# Mutating an antibody Fv against elongation factor Tu

The target, elongation factor Tu: MRDPDVEAIFKFIKPEDGGRKLCVSGYRPAHKVCENYLTTGIHHYYDKDIVYPGEFIWGTITFITPEYYPNCLWKGKIITIQEGRKIVGYAEIVKIFNKILRSDNKTEHDNGV

The starting Fv, numbered sequentially along its heavy (H:) and light (L:) chains: VH: QVQLKESGPDLVQPSQTLSLTCTVSGFSLTDYYMHWVRQPPGKGLEWVGTLFDDEDTAYNSALKSRLSISRDTSKNQVFLKLSSLETEDTAMYYCTRNPLRLRKYVKVSYWGQGTSVTVSS VL: DIQMTQTTSSLSASLGDRVTFSCRASQDIGNLVNWYQQKPDGTVKLLIFYLQFLTSGVPSRFSGSGSGTDYSLTIANLEQEDFATYFCQQIGRRGRTFGSGTKLEIK

Co-folded model of the target and the binder:
Amino acid sequence: MRDPDVEAIFKFIKPEDGGRKLCVSGYRPAHKVCENYLTTGIHHYYDKDIVYPGEFIWGTITFITPEYYPNCLWKGKIITIQEGRKIVGYAEIVKIFNKILRSDNKTEHDNGV
Amino acid sequence: QVQLKESGPDLVQPSQTLSLTCTVSGFSLTDYYMHWVRQPPGKGLEWVGTLFDDEDTAYNSALKSRLSISRDTSKNQVFLKLSSLETEDTAMYYCTRNPLRLRKYVKVSYWGQGTSVTVSS
Amino acid sequence: DIQMTQTTSSLSASLGDRVTFSCRASQDIGNLVNWYQQKPDGTVKLLIFYLQFLTSGVPSRFSGSGSGTDYSLTIANLEQEDFATYFCQQIGRRGRTFGSGTKLEIK
């Protein structure tokens, strides 16, 4: 597997609200990385093999085709995690290791509080 | 226990530079993002900018050309400087801490009490 | 930038009522909306993040809902402490823009 593209904080929707029961590293959901662009990324979770909705979970995402959506990400951006059209969670980008994904304007923009 | 307190001048003149300080205690500035938010009288909240854990910044595009956010970690202080002041910069200014600690779950949002700034001749 | 519109500037309600605050985004924001409470003394709190998650210490009588461009905050069984101004904020795009707020007043 390639080195991770980003470090992120995950928050998953609980099963009673339509989300997943649990997640394990290697989970390959879609992510809305740009407007109208969903792409598969592979999750790796720090410190635990199994993670549950309701907690903030720290880890990484390795996207399958990062060269197809350059300049889409910035530190502090929140993207949806999806199974088809269904949103199952959210990821806040906290570091961008793969520079091709980083926004072009050299100053990383943040989405604030 | 976590505390955030804004301080600075309450009255400044147009064209001058506003300098505000947010003094924090109970946490490390290298573990959280810090934000500045302002509220003009009788109006809504406006995000001003963010200072990341590593001192990188992001700014409101309307303010970016006049704005600088920085810190002194040894003094537990975050700074806001806004140059070329206009009367429209009159507002209550708040500092806030992102509710997420890096690598750890944190459930609580913290805001300072705010400091009032009037820009007038 | 995304505009967040709160058309109603104030609402009147009585203790024990259920009220709903509306917020409309100028574009689809993928459920990435926060809600804030500002007390009359100026104190601000984050109530809800990512559409539906309550911040620690926020009572379960608060809930958030919506999708696409249309979002709502609901308070059930209003208590005296709930009379405040409520702001939405989009967090899905650059700018992290706030709505103009809706003040909840006692009837």

All structures and outcomes below are a model's predictions, plausible but untested by experiment.

## The light-chain loops

L:N34R, in CDR-L1, was predicted to be very harmful. L:Asn34 had only grazed the target's Val113, whereas arginine packed against it and hydrogen-bonded to its backbone. Other contacts formed too, although L:Asn31 left target Tyr90. These changes did not explain so large a setback, and the starting design remained the incumbent.

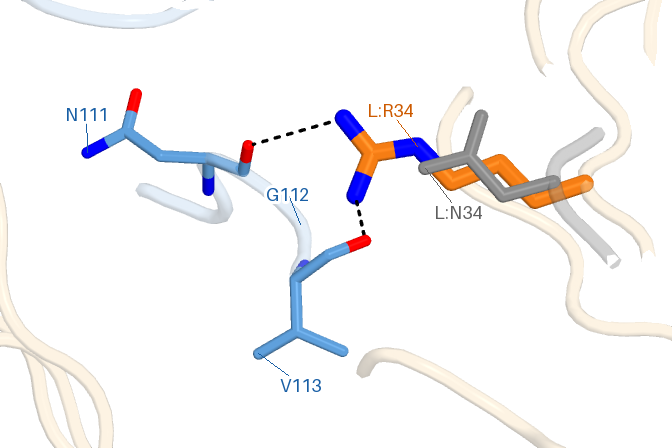
L:N34R beside target Asn111, Gly112 and Val113, with the old side chain gray, the new one orange and the target blue. The close-ups each come from a single predicted structure, whose polar contacts are dashed; only those that persist from model to model count as bonds in the text.

The L:G30D mutant outperformed the starting design in silico and became the incumbent. Glycine had brushed the target's Thr80, Ile87 and Tyr90. Aspartate packed against target Thr80 and Lys32 and formed a salt bridge with the lysine. Placing a negative charge beside a positive one probably supplied the gain.

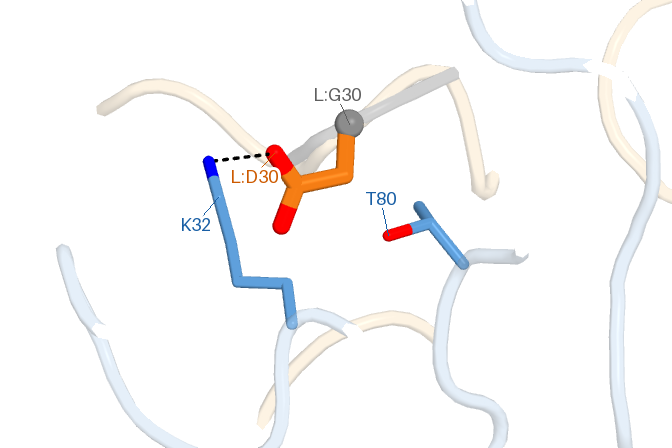
L:G30D with target Lys32 and Thr80.

## CDR-H3 and the surrounding loops

Together, H:R103G, H:V106S, L:R94Q and L:R96W were predicted to be harmless but no improvement, and were not kept. In the incumbent, all four original residues had little or no contact with the target. L:Gln94 and L:Trp96 now rested on target Asn111 and Val113, respectively, but packing against the end of the target chain brought no evident net benefit.

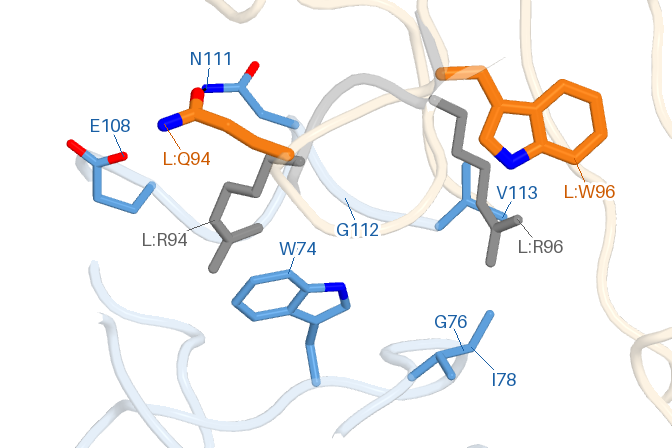
L:R94Q and L:R96W near target Trp74, Asn111 and Val113.

A mutant carrying H:R101K, H:R103F, H:V106D and L:N31G underperformed in silico and was dropped. H:Lys101 gained packing on target Ile9 and Trp58, while H:Phe103 and H:Asp106 found no lasting partner. Glycine gave up L:Asn31's contact with target Ile87, and L:Arg93 lost its salt bridge to target Glu35. The light-chain losses may have outweighed the gain.

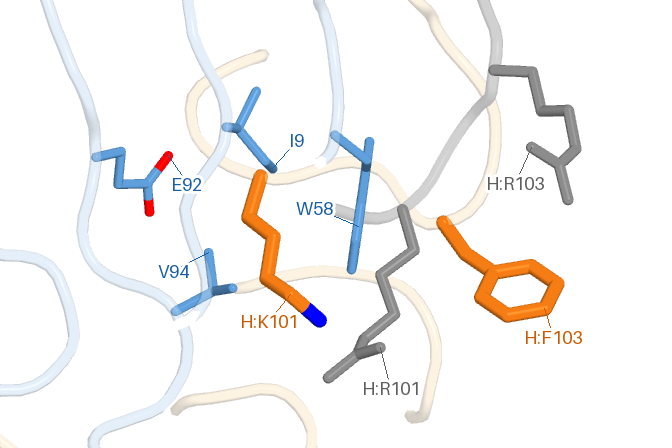
H:R101K and H:R103F near target Ile9 and Trp58, with the old binder overlaid on the new pose.

The combination of H:F52Y, H:D54Y, H:Y105M and L:Q52F was computed to be strongly unfavorable. Replacing H:Asp54 removed its salt bridge to target Lys75, although H:Asp56 formed one instead. H:Met105 only skimmed target Phe56, where tyrosine had packed, and L:Tyr50 left target Lys11. New packing by L:Phe52 on target Ile13 and Asp17 apparently could not compensate, and the incumbent stayed.

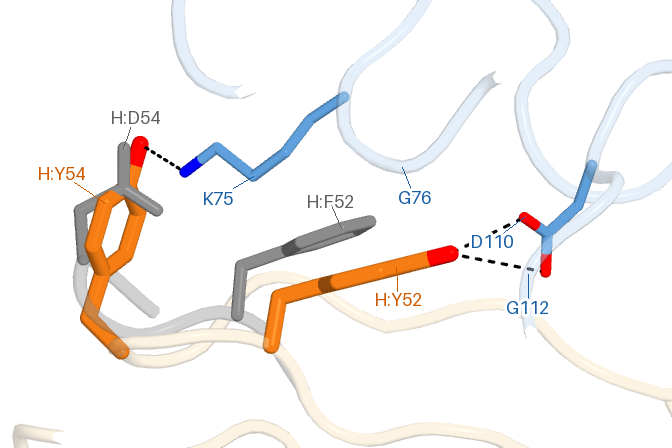
H:F52Y and H:D54Y around target Lys75 and Gly76.

H:L100F, H:R101K, H:L102Y and L:G92Y were jointly expected to enhance affinity, and all four entered the incumbent. Both leucines had scarcely reached the target. H:Phe100 now packed on target Ile9, Trp58 and Val94, while H:Tyr102 lay against Trp58 and hydrogen-bonded to Glu7. L:Tyr92 met target Glu35, and H:Lys101, like the arginine before it, only grazed Trp58. Larger aromatic rings plausibly covered this mostly nonpolar strand surface better, though no mutation could be credited alone.

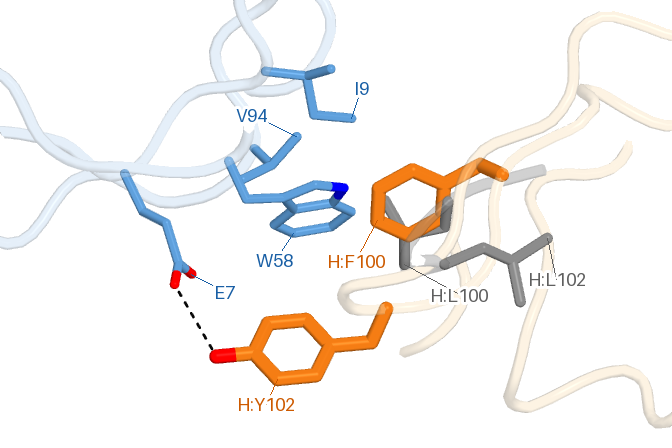
H:L100F and H:L102Y with target Glu7, Ile9, Trp58 and Val94.

On its own, H:R103L was expected to reduce affinity, so arginine stayed. In the new incumbent, H:Arg103 packed on target Tyr46 and Trp58 and formed a salt bridge with Asp47. Leucine kept none of this, and H:Phe100 lost target Trp58 while H:Tyr102 lost target Glu7. The arginine had been unengaged when glycine replaced it earlier, which suggests that its value depended on the surrounding loop.

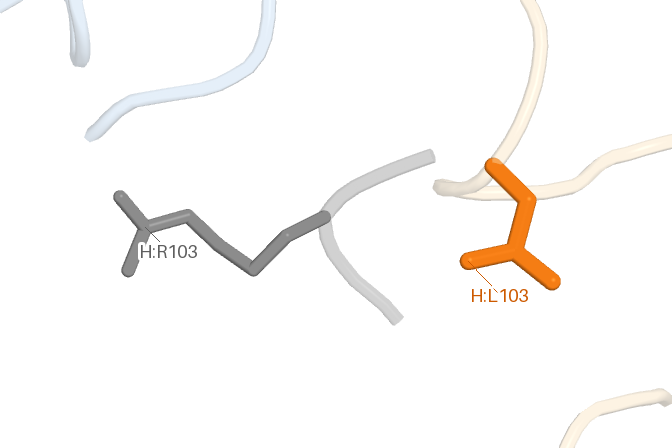
H:R103L, with the old binder overlaid on the new pose and no target residue near enough to draw.

## CDR-H2 and CDR-L2

H:A58Y was computed to be neutral and was not adopted. Neither alanine nor tyrosine held a stable contact with the target, so the added ring seemingly had nothing to work on.

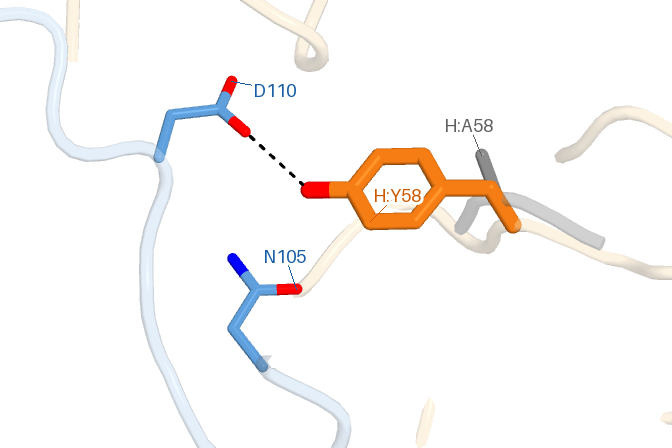
H:A58Y with target Asn105 and Asp110.

With H:F52Q, L:Y50R, L:F53L and L:G95R, the Fv underperformed severely in silico, leaving the incumbent in place. L:Tyr50 had packed on target Lys11, Ile78 and Tyr90; arginine kept only Ile78 and added a salt bridge to Glu92. L:Leu53 retained target Lys11 but lost Ile13 and Tyr90. H:Gln52 traded packing on target Lys75 for a backbone hydrogen bond, and L:Arg95 found no steady partner. The new polar contacts probably could not repay the lost aromatic packing.

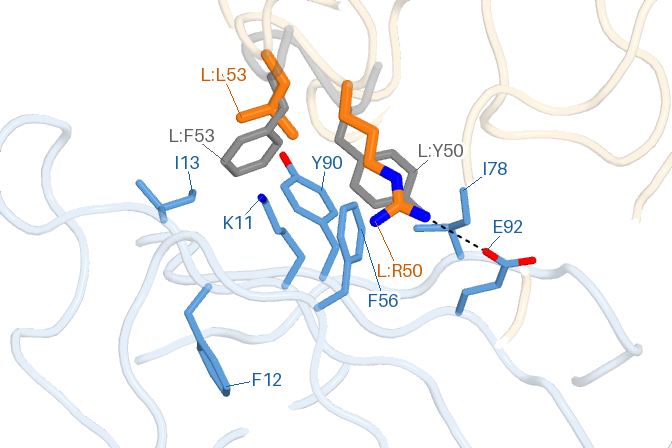
L:Y50R and L:F53L among target Lys11, Ile13, Ile78, Tyr90 and Glu92.

Tested alone, H:F52Y was predicted to be harmless, without earning a place in the incumbent. Either ring packed on target Lys75, so the hydroxyl appeared to add little. This hinted that the earlier mutant containing H:F52Y had suffered from its other mutations or from their combination.

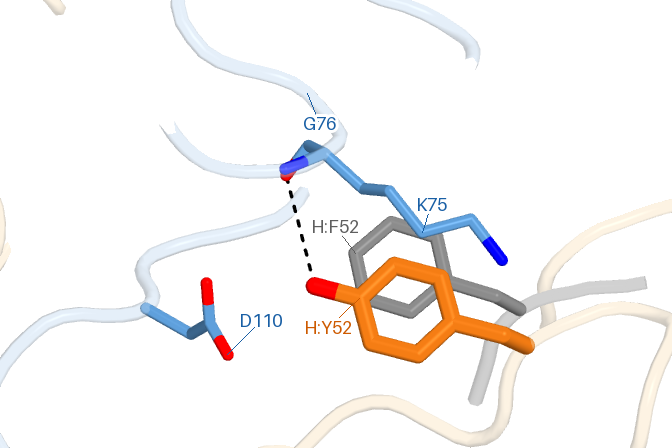
H:F52Y beside target Lys75, Gly76 and Asp110.

H:F52N, H:F100W, H:R103I and L:Y50L together were expected to reduce affinity sharply and were discarded. The pose shifted, and H:Trp100 lay on target Phe56, Ile78 and Glu92 instead of Ile9, Trp58 and Val94. H:Ile103 lacked the salt bridge to target Asp47, H:Asn52 hardly reached target Lys75, and L:Leu50 lost target Lys11. The unchanged H:Tyr102 and H:Tyr105 also lost contacts, suggesting disruption across CDR-H3.

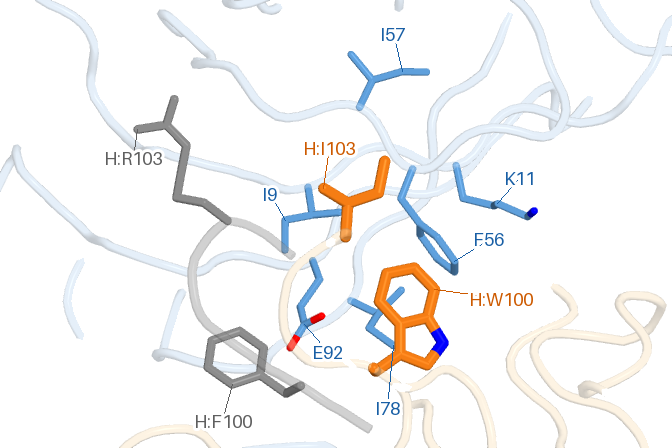
H:F100W and H:R103I near target Phe56, Ile78 and Glu92, with the old binder overlaid on the new pose.

## Across the target's strands

H:K104Q made no appreciable difference in silico, and lysine was retained. Both side chains merely brushed target Trp58, so the charge here probably mattered little.

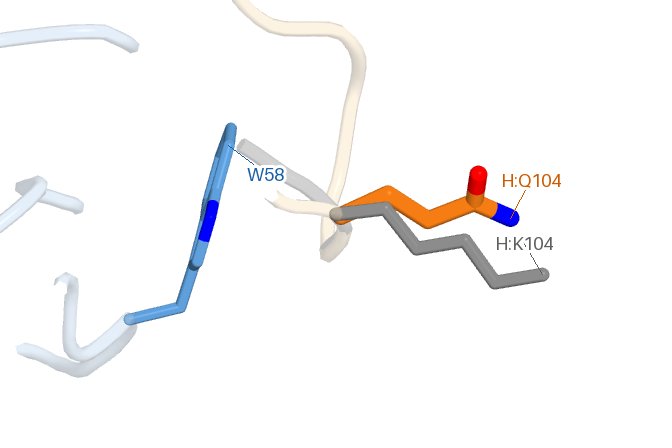
H:K104Q next to target Trp58.

The mutant combining H:Y102R, H:Y105S, L:D30S and L:F53W was predicted to be highly harmful and was set aside. H:Arg102 formed a salt bridge with target Glu7, and L:Trp53 extended its packing to target Phe12. However, H:Ser105 exchanged tyrosine's packing on target Ile9 and Phe56, and its hydrogen bond to Glu92, for a bond to the Phe56 backbone. L:Ser30 only hydrogen-bonded to target Lys32, whose salt bridge passed to L:Asp28. Lost packing, along with possible repulsion as H:Lys107 approached target Lys11, may explain the decline.

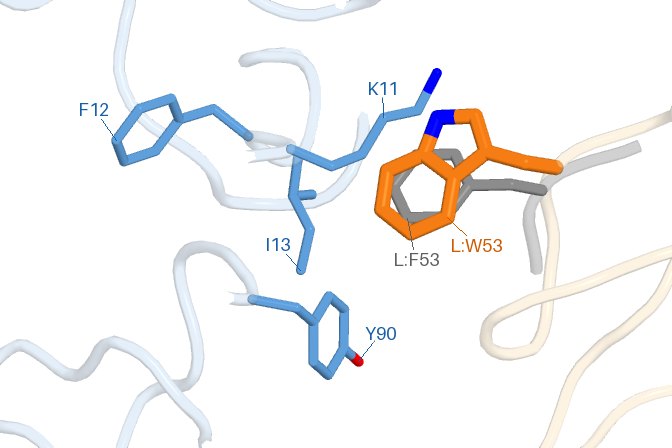
L:F53W with target Lys11, Phe12, Ile13 and Tyr90.

H:Y33W, H:F100N, L:F49Y and L:G95Y were computed to be about neutral as a set, so the incumbent stood. H:Trp33 packed on target Lys75, Gly76 and Val94, where tyrosine had made only glancing contact, and L:Tyr95 reached target His109. Meanwhile, H:Asn100 gave up phenylalanine's packing, L:Tyr49 lost target Lys11, and H:Tyr102 lost target Glu7. The gains and losses may have cancelled.

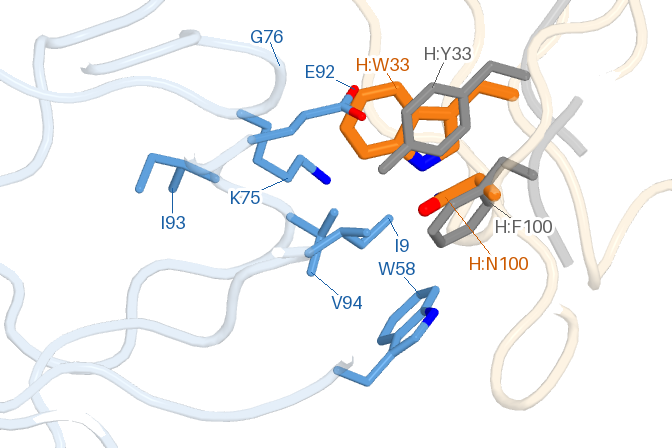
H:Y33W and H:F100N among target Ile9, Trp58, Lys75, Gly76 and Val94.

## The whole interface

The best design carried L:G30D, L:G92Y, H:L100F, H:R101K and H:L102Y. It outperformed the starting Fv in silico, and its interface was predicted with confidence.

Its sequence: VH: QVQLKESGPDLVQPSQTLSLTCTVSGFSLTDYYMHWVRQPPGKGLEWVGTLFDDEDTAYNSALKSRLSISRDTSKNQVFLKLSSLETEDTAMYYCTRNPFKYRKYVKVSYWGQGTSVTVSS VL: DIQMTQTTSSLSASLGDRVTFSCRASQDIDNLVNWYQQKPDGTVKLLIFYLQFLTSGVPSRFSGSGSGTDYSLTIANLEQEDFATYFCQQIYRRGRTFGSGTKLEIK

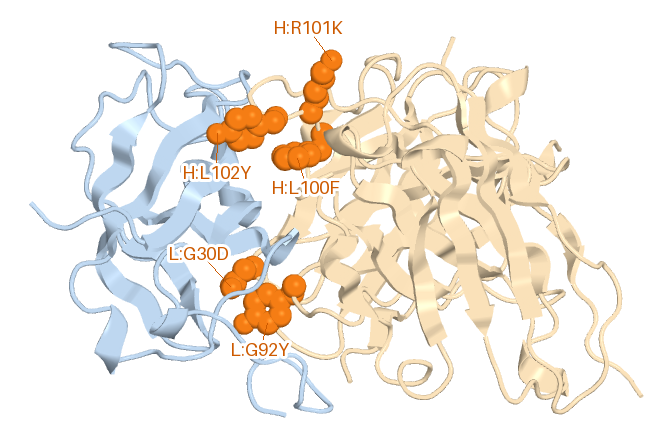
The final complex, with the target pale blue, the binder pale orange and side chains that differ from the start as orange spheres.

In CDR-H3, the predictions favored aromatic side chains against the target's strands: H:Phe100 on Ile9, Trp58 and Val94, H:Tyr102 on Trp58 and Glu7, and H:Tyr105 on Ile9 and Phe56. In the light chain, they favored the rings of L:Tyr50 and L:Phe53 over target Lys11 and Tyr90. This evidence came from combined mutations, and H:Phe100 was replaceable in one such mutant.

They also favored complementary charges, most clearly L:Asp30 facing target Lys32 and H:Arg103 facing target Asp47. The best design likewise kept H:Asp54 paired with target Lys75 and L:Arg93 with target Glu35. H:Phe52 and H:Ala58 tolerated tyrosine, and H:Lys104 tolerated glutamine.

The changes to avoid were arginine in place of L:Asn34, leucine in place of an engaged H:Arg103, and combinations that stripped several packed aromatic rings, even when they brought a new salt bridge.